# Editing a minibinder against a mycobacterial response regulator

The starting design is a 63-residue minibinder that lays two helices against a response regulator transcription factor from Mycobacterium sp.

Target sequence, possibly a single domain: LYAAAAEDAGAELARTDHPGEAIRHLNSAFDTYLQHEAITDARRVGRELRLLGVQRRIVRRPRPKTGWDSLTNSELKVVSLIAQGDSNRSVATQLHLSLYTVKNHVHNVFSKLGINSRAQLAQLMRGPG

Starting binder: SEEEKAELRREKRRLRRQDQRLHAAYQAKEQAGTATEEDDREDDREWWRISARIMEVERKLNQ

The two are predicted to dock like this:
Amino acid sequence: LYAAAAEDAGAELARTDHPGEAIRHLNSAFDTYLQHEAITDARRVGRELRLLGVQRRIVRRPRPKTGWDSLTNSELKVVSLIAQGDSNRSVATQLHLSLYTVKNHVHNVFSKLGINSRAQLAQLMRGPG
Amino acid sequence: SEEEKAELRREKRRLRRQDQRLHAAYQAKEQAGTATEEDDREDDREWWRISARIMEVERKLNQ
Repeated sequence: LYAAAAEDAGAELARTDHPGEAIRHLNSAFDTYLQHEAITDARRVGRELRLLGVQRRIVRRPRPKTGWDSLTNSELKVVSLIAQGDSNRSVATQLHLSLYTVKNHVHNVFSKLGINSRAQLAQLMRGPG
Repeated sequence: SEEEKAELRREKRRLRRQDQRLHAAYQAKEQAGTATEEDDREDDREWWRISARIMEVERKLNQ
């Protein structure tokens, strides 16, 4: 839904001769649609970007199997809360997910990141210092 | 060796069963309305212990 708002803003900016801002909003919408596998919507936004001189391809590539780039949006939300010290139950309540779903997300996230504890996650998320 | 991997796979199955039993035990308390904050913490702590071992076994099987 928020991708549709970004798409609408971008289209309006393109119609009113603000192509730089239009491109920013349309790229954001395109990325979000791809992330949620809304290919028809991504294709529509891609056509608008092309009219502004920006080529975006819809390439169906496997998601990376490991690392931060392999995490879904849901997994990123879960890992953020776990890093703050929330229990699996607290995460489930805050995200309106079942406890089972949260446990699966945490397992998958930690497997993808190659860690097995909250302490290791905190280490990964701290900057230098 | 193939024998070491077979033992790791058996351990993984045992750990998965422990995980399932842990989840069922907590879910029963939640459904009965008797789950306490202490039950949450115990479930969380036990789950992390089991999950950490499962992840280690998975790493060894992928070597």

All structures and changes in binding described here are predictions, not measurements.

On the binder's first helix, His23 rests against target Tyr100, Tyr26 touches target Leu99, and Glu30 forms a salt bridge with target Arg89. The second helix supplies an acidic stretch: Asp40 lies against target Arg89, Asp43 pairs with target Lys103, and Asp44 meets target Ser87, Asn88 and Arg118. Binder Trp47 and Trp48 then cover a surface around target Val106. Farther along, binder Ser51, Ala52, Met55 and Glu58 face the region of target His107, Phe110 and Asn116.

Each mutant is built from and compared with the parent sequence, meaning the best design so far. All edits are to the binder.

## Isoleucine in place of Asp44

The mutant with isoleucine in place of Asp44 is predicted to lose much of its affinity. The aspartate forms a salt bridge with target Arg118 and hydrogen bonds with target Asn88, including its backbone. Isoleucine can do neither, and the mutant has no reliable placement on the target. It probably leaves these polar groups without a partner.

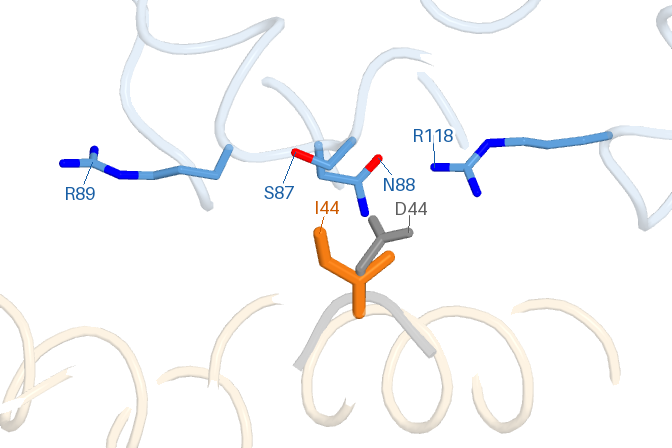
Isoleucine (orange) in place of Asp44 (gray), overlaid on the parent's pose, with target Ser87, Asn88, Arg89 and Arg118 in blue. These views use one predicted model apiece and draw its polar contacts as dashes; the text counts only contacts that most of the models share.

## Serine, histidine, serine and methionine in place of Asp43, Asp44, Ala52 and Ile54

Serine in place of Asp43, histidine in place of Asp44, serine in place of Ala52 and methionine in place of Ile54 together seem very unfavorable to predicted binding. No dependable complex emerges. Removing the aspartates' salt bridges to target Lys103 and Arg118 is a plausible cause. However, Ala52 also touches target Asn116 and Ile54 grazes target His107, so no single edit can be blamed.

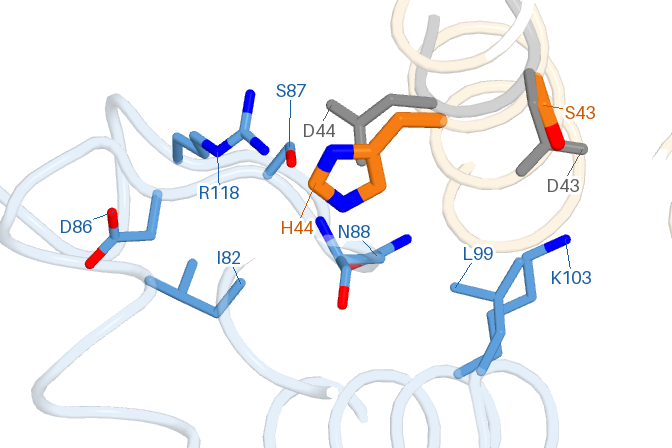
Histidine in place of Asp44 and serine in place of Asp43, overlaid on the parent's pose near target Asn88, Lys103 and Arg118.

## Phenylalanine in place of Trp48

With phenylalanine in place of Trp48, the modelled association deteriorates sharply. The tryptophan spans target Ile82, Val106, Phe110, Ser117 and Arg118, whereas the mutant's position is uncertain. An aromatic ring alone seems insufficient in this parent, perhaps because the smaller ring covers too little of the patch.

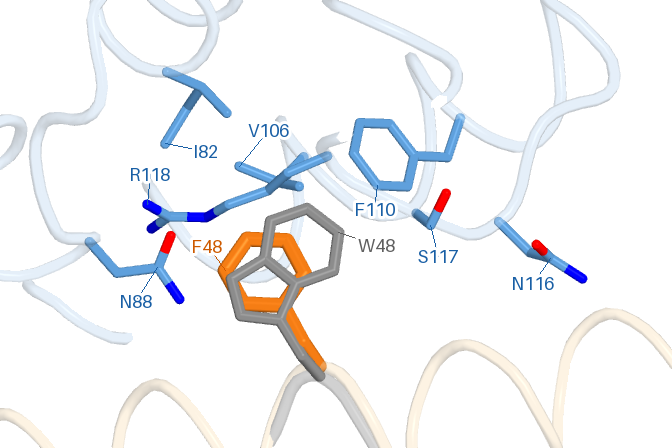
Phenylalanine in place of Trp48, with target Ile82, Val106, Phe110 and Arg118.

## Valine in place of Glu30

Valine in place of Glu30 brings predicted binding down relative to the parent sequence. Valine still touches target Arg89 from the first helix but cannot pair with its charge. Binder Asp40 takes up a salt bridge to that arginine, and binder His23 gains a hydrogen bond to target Lys103, but these apparently do not make up for the glutamate.

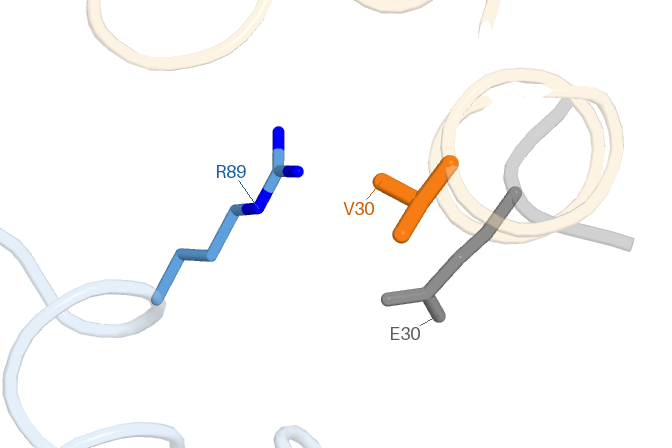
Valine in place of Glu30, beside target Arg89.

## Asparagine in place of Ala52

The mutant with asparagine in place of Ala52 is expected to lose affinity. Asparagine keeps the contact with target Asn116 and adds a hydrogen bond to its backbone, while binder Met55 reaches target Ser111. However, binder Asp44 loses target Ser87 and the Asn88 backbone, and binder Trp48 loses target Ile82. The larger residue may gain its bond at the cost of how the helix sits.

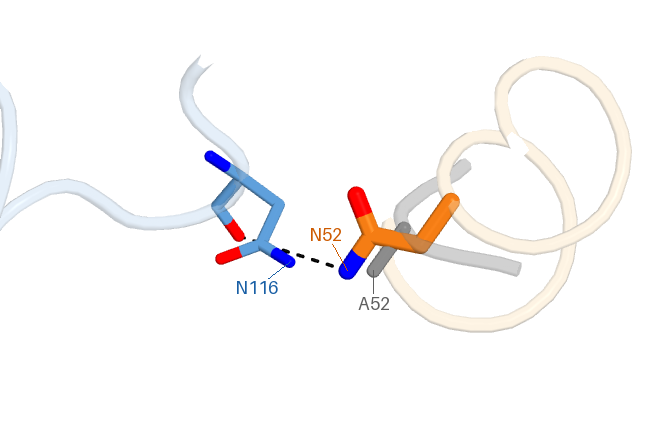
Asparagine in place of Ala52, beside target Asn116.

## Methionine in place of Gln27

It seems that methionine in place of Gln27 is favorable to predicted binding. The glutamine, on the first helix, has no lasting contact with the target. Methionine reaches target Leu99, probably extending the nonpolar cover that binder Tyr26 provides, and binder His23 gains a hydrogen bond to target Lys103. This mutant becomes the parent sequence.

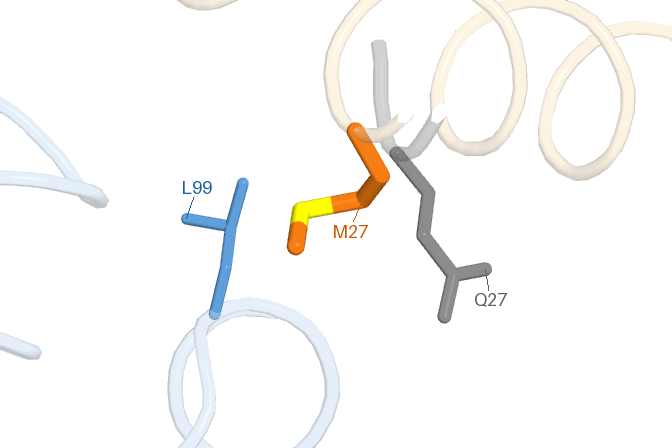
Methionine in place of Gln27, beside target Leu99.

## Tyrosine in place of Trp48

With tyrosine in place of Trp48, the computed association weakens greatly, and no bound arrangement can be trusted. As with phenylalanine, a single ring may be unable to reproduce tryptophan's packing across target Ile82, Val106 and Phe110, at least among the present binder neighbors.

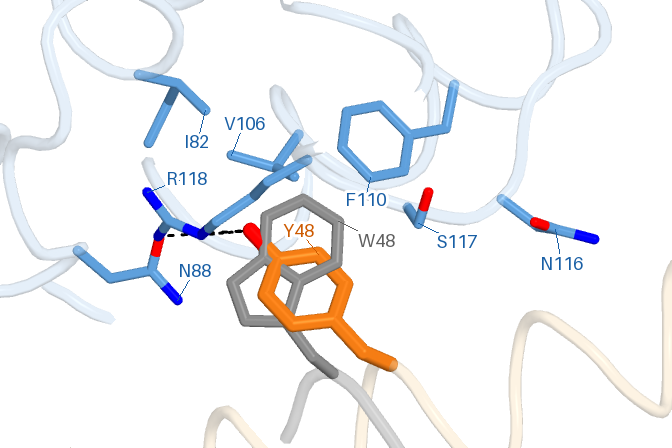
Tyrosine in place of Trp48, with target Ile82, Asn88, Val106 and Phe110.

## Leucine in place of Ser51

Leucine in place of Ser51 leaves predicted binding about level. Serine's hydrogen bond to target His107 gives way to packing against His107 and Phe110. Binder Trp47 and Met55 pick up target Asn88 and Ser111, respectively. Meanwhile, hydrogen bonds from binder His23 to target Lys103 and from binder Tyr26 to target Arg89 disappear, as does binder Trp48's contact with target Ser117. Gains and losses appear to cancel, and the parent sequence keeps its serine.

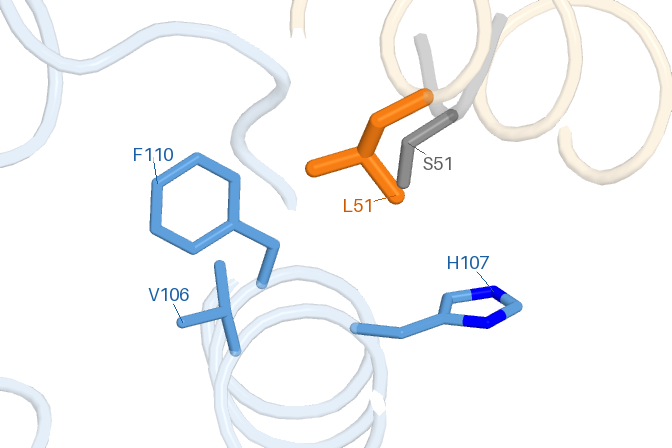
Leucine in place of Ser51, with target Val106, His107 and Phe110.

## Arginine in place of Met55

The mutant with arginine in place of Met55 is predicted to bind far more weakly. Methionine lies against target His107, Phe110 and Asn116, while the mutant cannot be placed with confidence. A long, charged side chain probably suits the nonpolar face of Phe110 poorly.

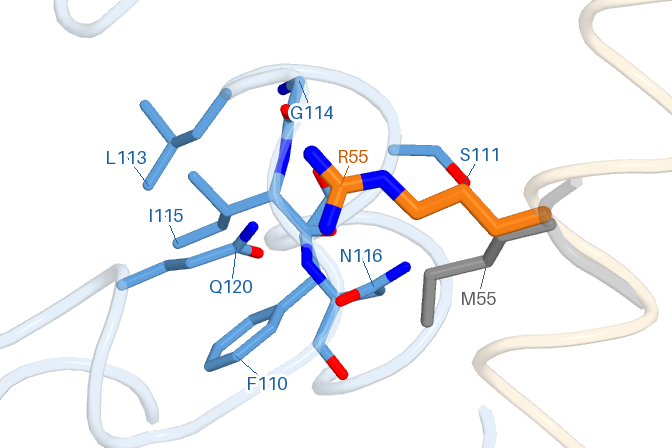
Arginine in place of Met55, overlaid on the parent's pose near target Phe110, Ser111 and Asn116.

## Phenylalanine, tyrosine, leucine and isoleucine in place of Trp47, Trp48, Ser51 and Met55

Phenylalanine in place of Trp47, tyrosine in place of Trp48, leucine in place of Ser51 and isoleucine in place of Met55 together seem highly favorable to predicted binding. All four pass into the new parent sequence.

Binder Phe47 keeps tryptophan's contacts with target Lys103 and Val106 and adds Asn88. Binder Tyr48 gives up target Ile82 and Ser117, retains Val106, Phe110 and Arg118, and hydrogen bonds to Asn88. Binder Leu51 again trades a hydrogen bond for packing against target His107 and Phe110. Binder Ile55 holds target Phe110 and Asn116, exchanging His107 for Ser111. On the first helix, Glu30 adds packing against target Arg89.

Alone, Tyr48 is strongly harmful and Leu51 neutral, so the effect of an edit depends on its neighbors. These residues share one helical face, and smaller rings with a larger residue at 51 may fit the target as a set. No one edit can take the credit.

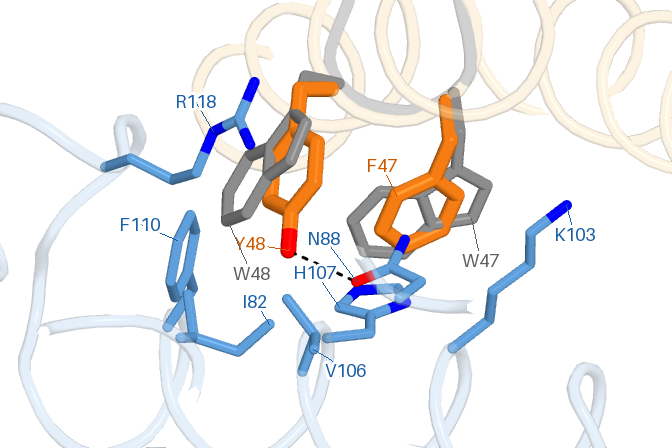
Tyrosine in place of Trp48 and phenylalanine in place of Trp47, with target Asn88, Lys103, Val106 and Phe110.

## Valine in place of Asp40

With valine in place of Asp40, the modelled association improves, and the edit is carried forward. Both residues lie against target Arg89, so the contacts do not explain the gain. Possibly, with binder Glu30 already pairing with the charge, valine better suits the arginine's hydrocarbon stem.

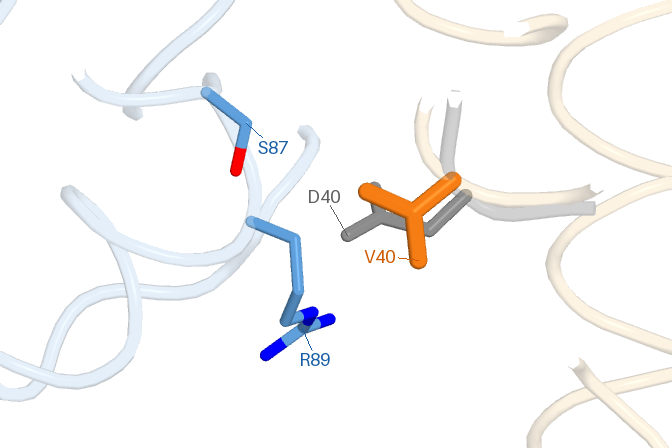
Valine in place of Asp40, with target Ser87 and Arg89.

## Aspartate, alanine, asparagine and aspartate in place of Glu30, Leu51, Ala52 and Glu58

Aspartate in place of both Glu30 and Glu58, alanine in place of Leu51 and asparagine in place of Ala52 send predicted binding far below the parent's. The complex is left poorly defined. The shorter acids may fall short of target Arg89 and His107, alanine offers little bulk to target Phe110, and asparagine beside target Asn116 is already unfavorable in an earlier parent. This mutant cannot separate those effects.

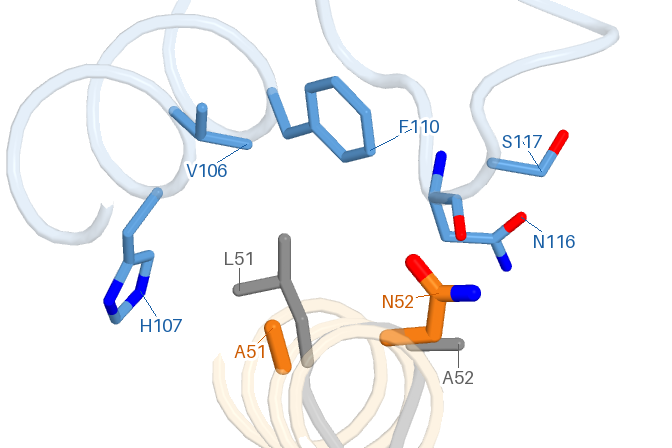
Alanine in place of Leu51 and asparagine in place of Ala52, overlaid on the parent's pose near target His107, Phe110 and Asn116.

## Tyrosine in place of Glu58

The mutant with tyrosine in place of Glu58 is expected to lose affinity. Near the end of the second helix, glutamate hydrogen bonds to target His107. Tyrosine only leans against that histidine, which suggests that the polar bond is worth more here than ring contact.

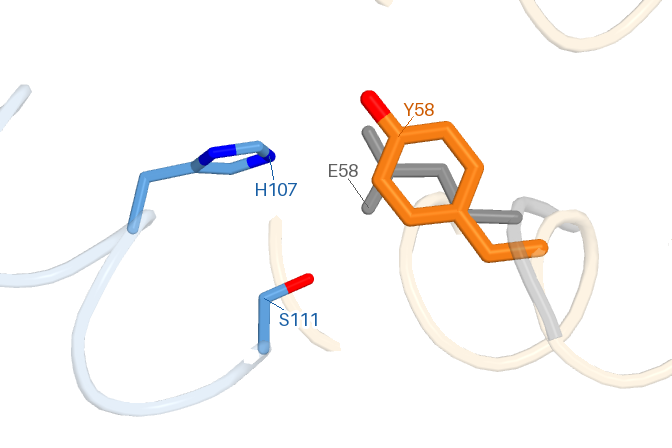
Tyrosine in place of Glu58, with target His107 and Ser111.

## Alanine in place of Leu51

On its own, alanine in place of Leu51 seems very unfavorable to computed binding. Leucine's packing against target His107 and Phe110 vanishes, and alanine makes no consistent contact. The binder shifts, its Ile55 leaving target Asn116 and its Glu58 losing the bond to target His107. Although serine does about as well in the earlier, tryptophan-bearing parent, the remodelled face appears to rely on leucine's bulk.

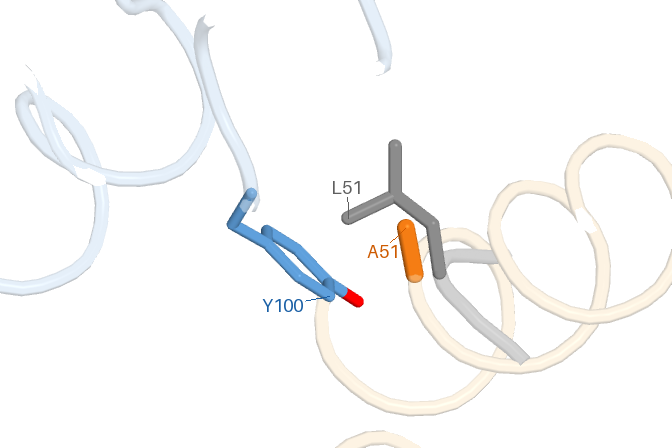
Alanine in place of Leu51, with the parent binder overlaid on the mutant's pose and target Tyr100 drawn.

## Leucine in place of Glu58

With leucine in place of Glu58, the predicted association deteriorates severely, leaving no convincing bound position. Leucine cannot hydrogen bond to target His107. The tyrosine mutant also lacks that bond, which supports its importance, though the contacts do not show why leucine costs more.

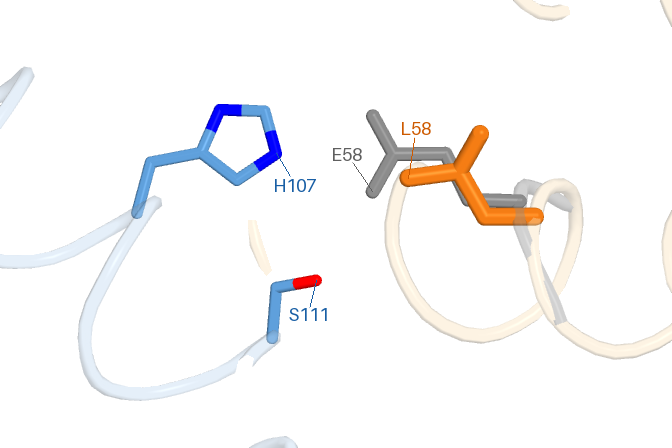
Leucine in place of Glu58, overlaid on the parent's pose near target His107 and Ser111.

## Glutamate in place of Leu51

Glutamate in place of Leu51 takes predicted binding far down from the parent sequence, with no reliable docking. Where leucine meets target His107 and Phe110, a carboxylate would probably have to shed water without enough polar compensation.

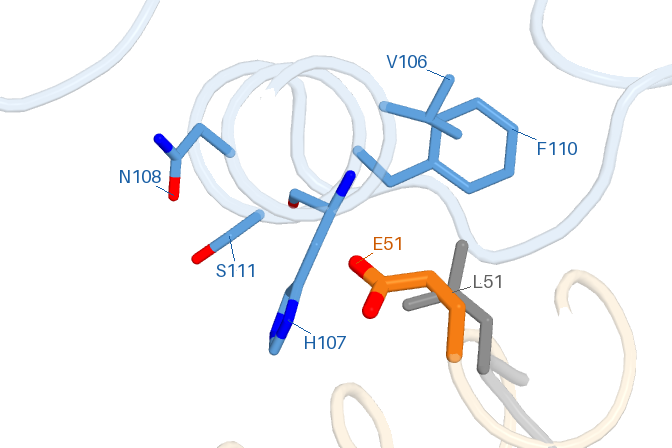
Glutamate in place of Leu51, overlaid on the parent's pose near target Val106, His107 and Phe110.

## The resulting design

The best design overall carries Met27, Val40, Phe47, Tyr48, Leu51 and Ile55. It has a confidently modelled interface and is predicted to bind far better than the starting design.

Final binder: SEEEKAELRREKRRLRRQDQRLHAAYMAKEQAGTATEEDVREDDREFYRILARIIEVERKLNQ

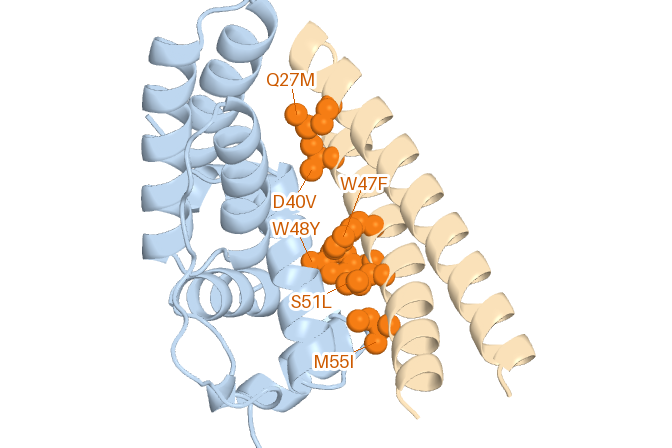
The whole final complex, with the target in pale blue, the binder in pale orange and side chains that differ from the start as orange spheres.

## What this target wants from a binder

The predictions favor a largely nonpolar helical face over target Val106 and Phe110, with aromatic residues at binder positions 47 and 48 and aliphatic ones at 51 and 55. Phenylalanine, tyrosine, leucine and isoleucine form the best set tried and are best treated as a unit. Methionine at 27 against target Leu99 and valine at 40 against target Arg89 each help further.

Around that face, the predictions favor acidic binder residues with specific partners: Asp44 for target Asn88 and Arg118, Glu30 for target Arg89, and Glu58 for target His107. Binder Asp43 keeps its salt bridge to target Lys103 but is never tested alone. At position 52, small alanine is preferred to asparagine.

The edits to avoid, as modelled, are those that put hydrophobic residues at 30, 44 or 58, bring charge to 51 or 55, trim Leu51 to alanine, or shrink Trp48 without reshaping its neighbors.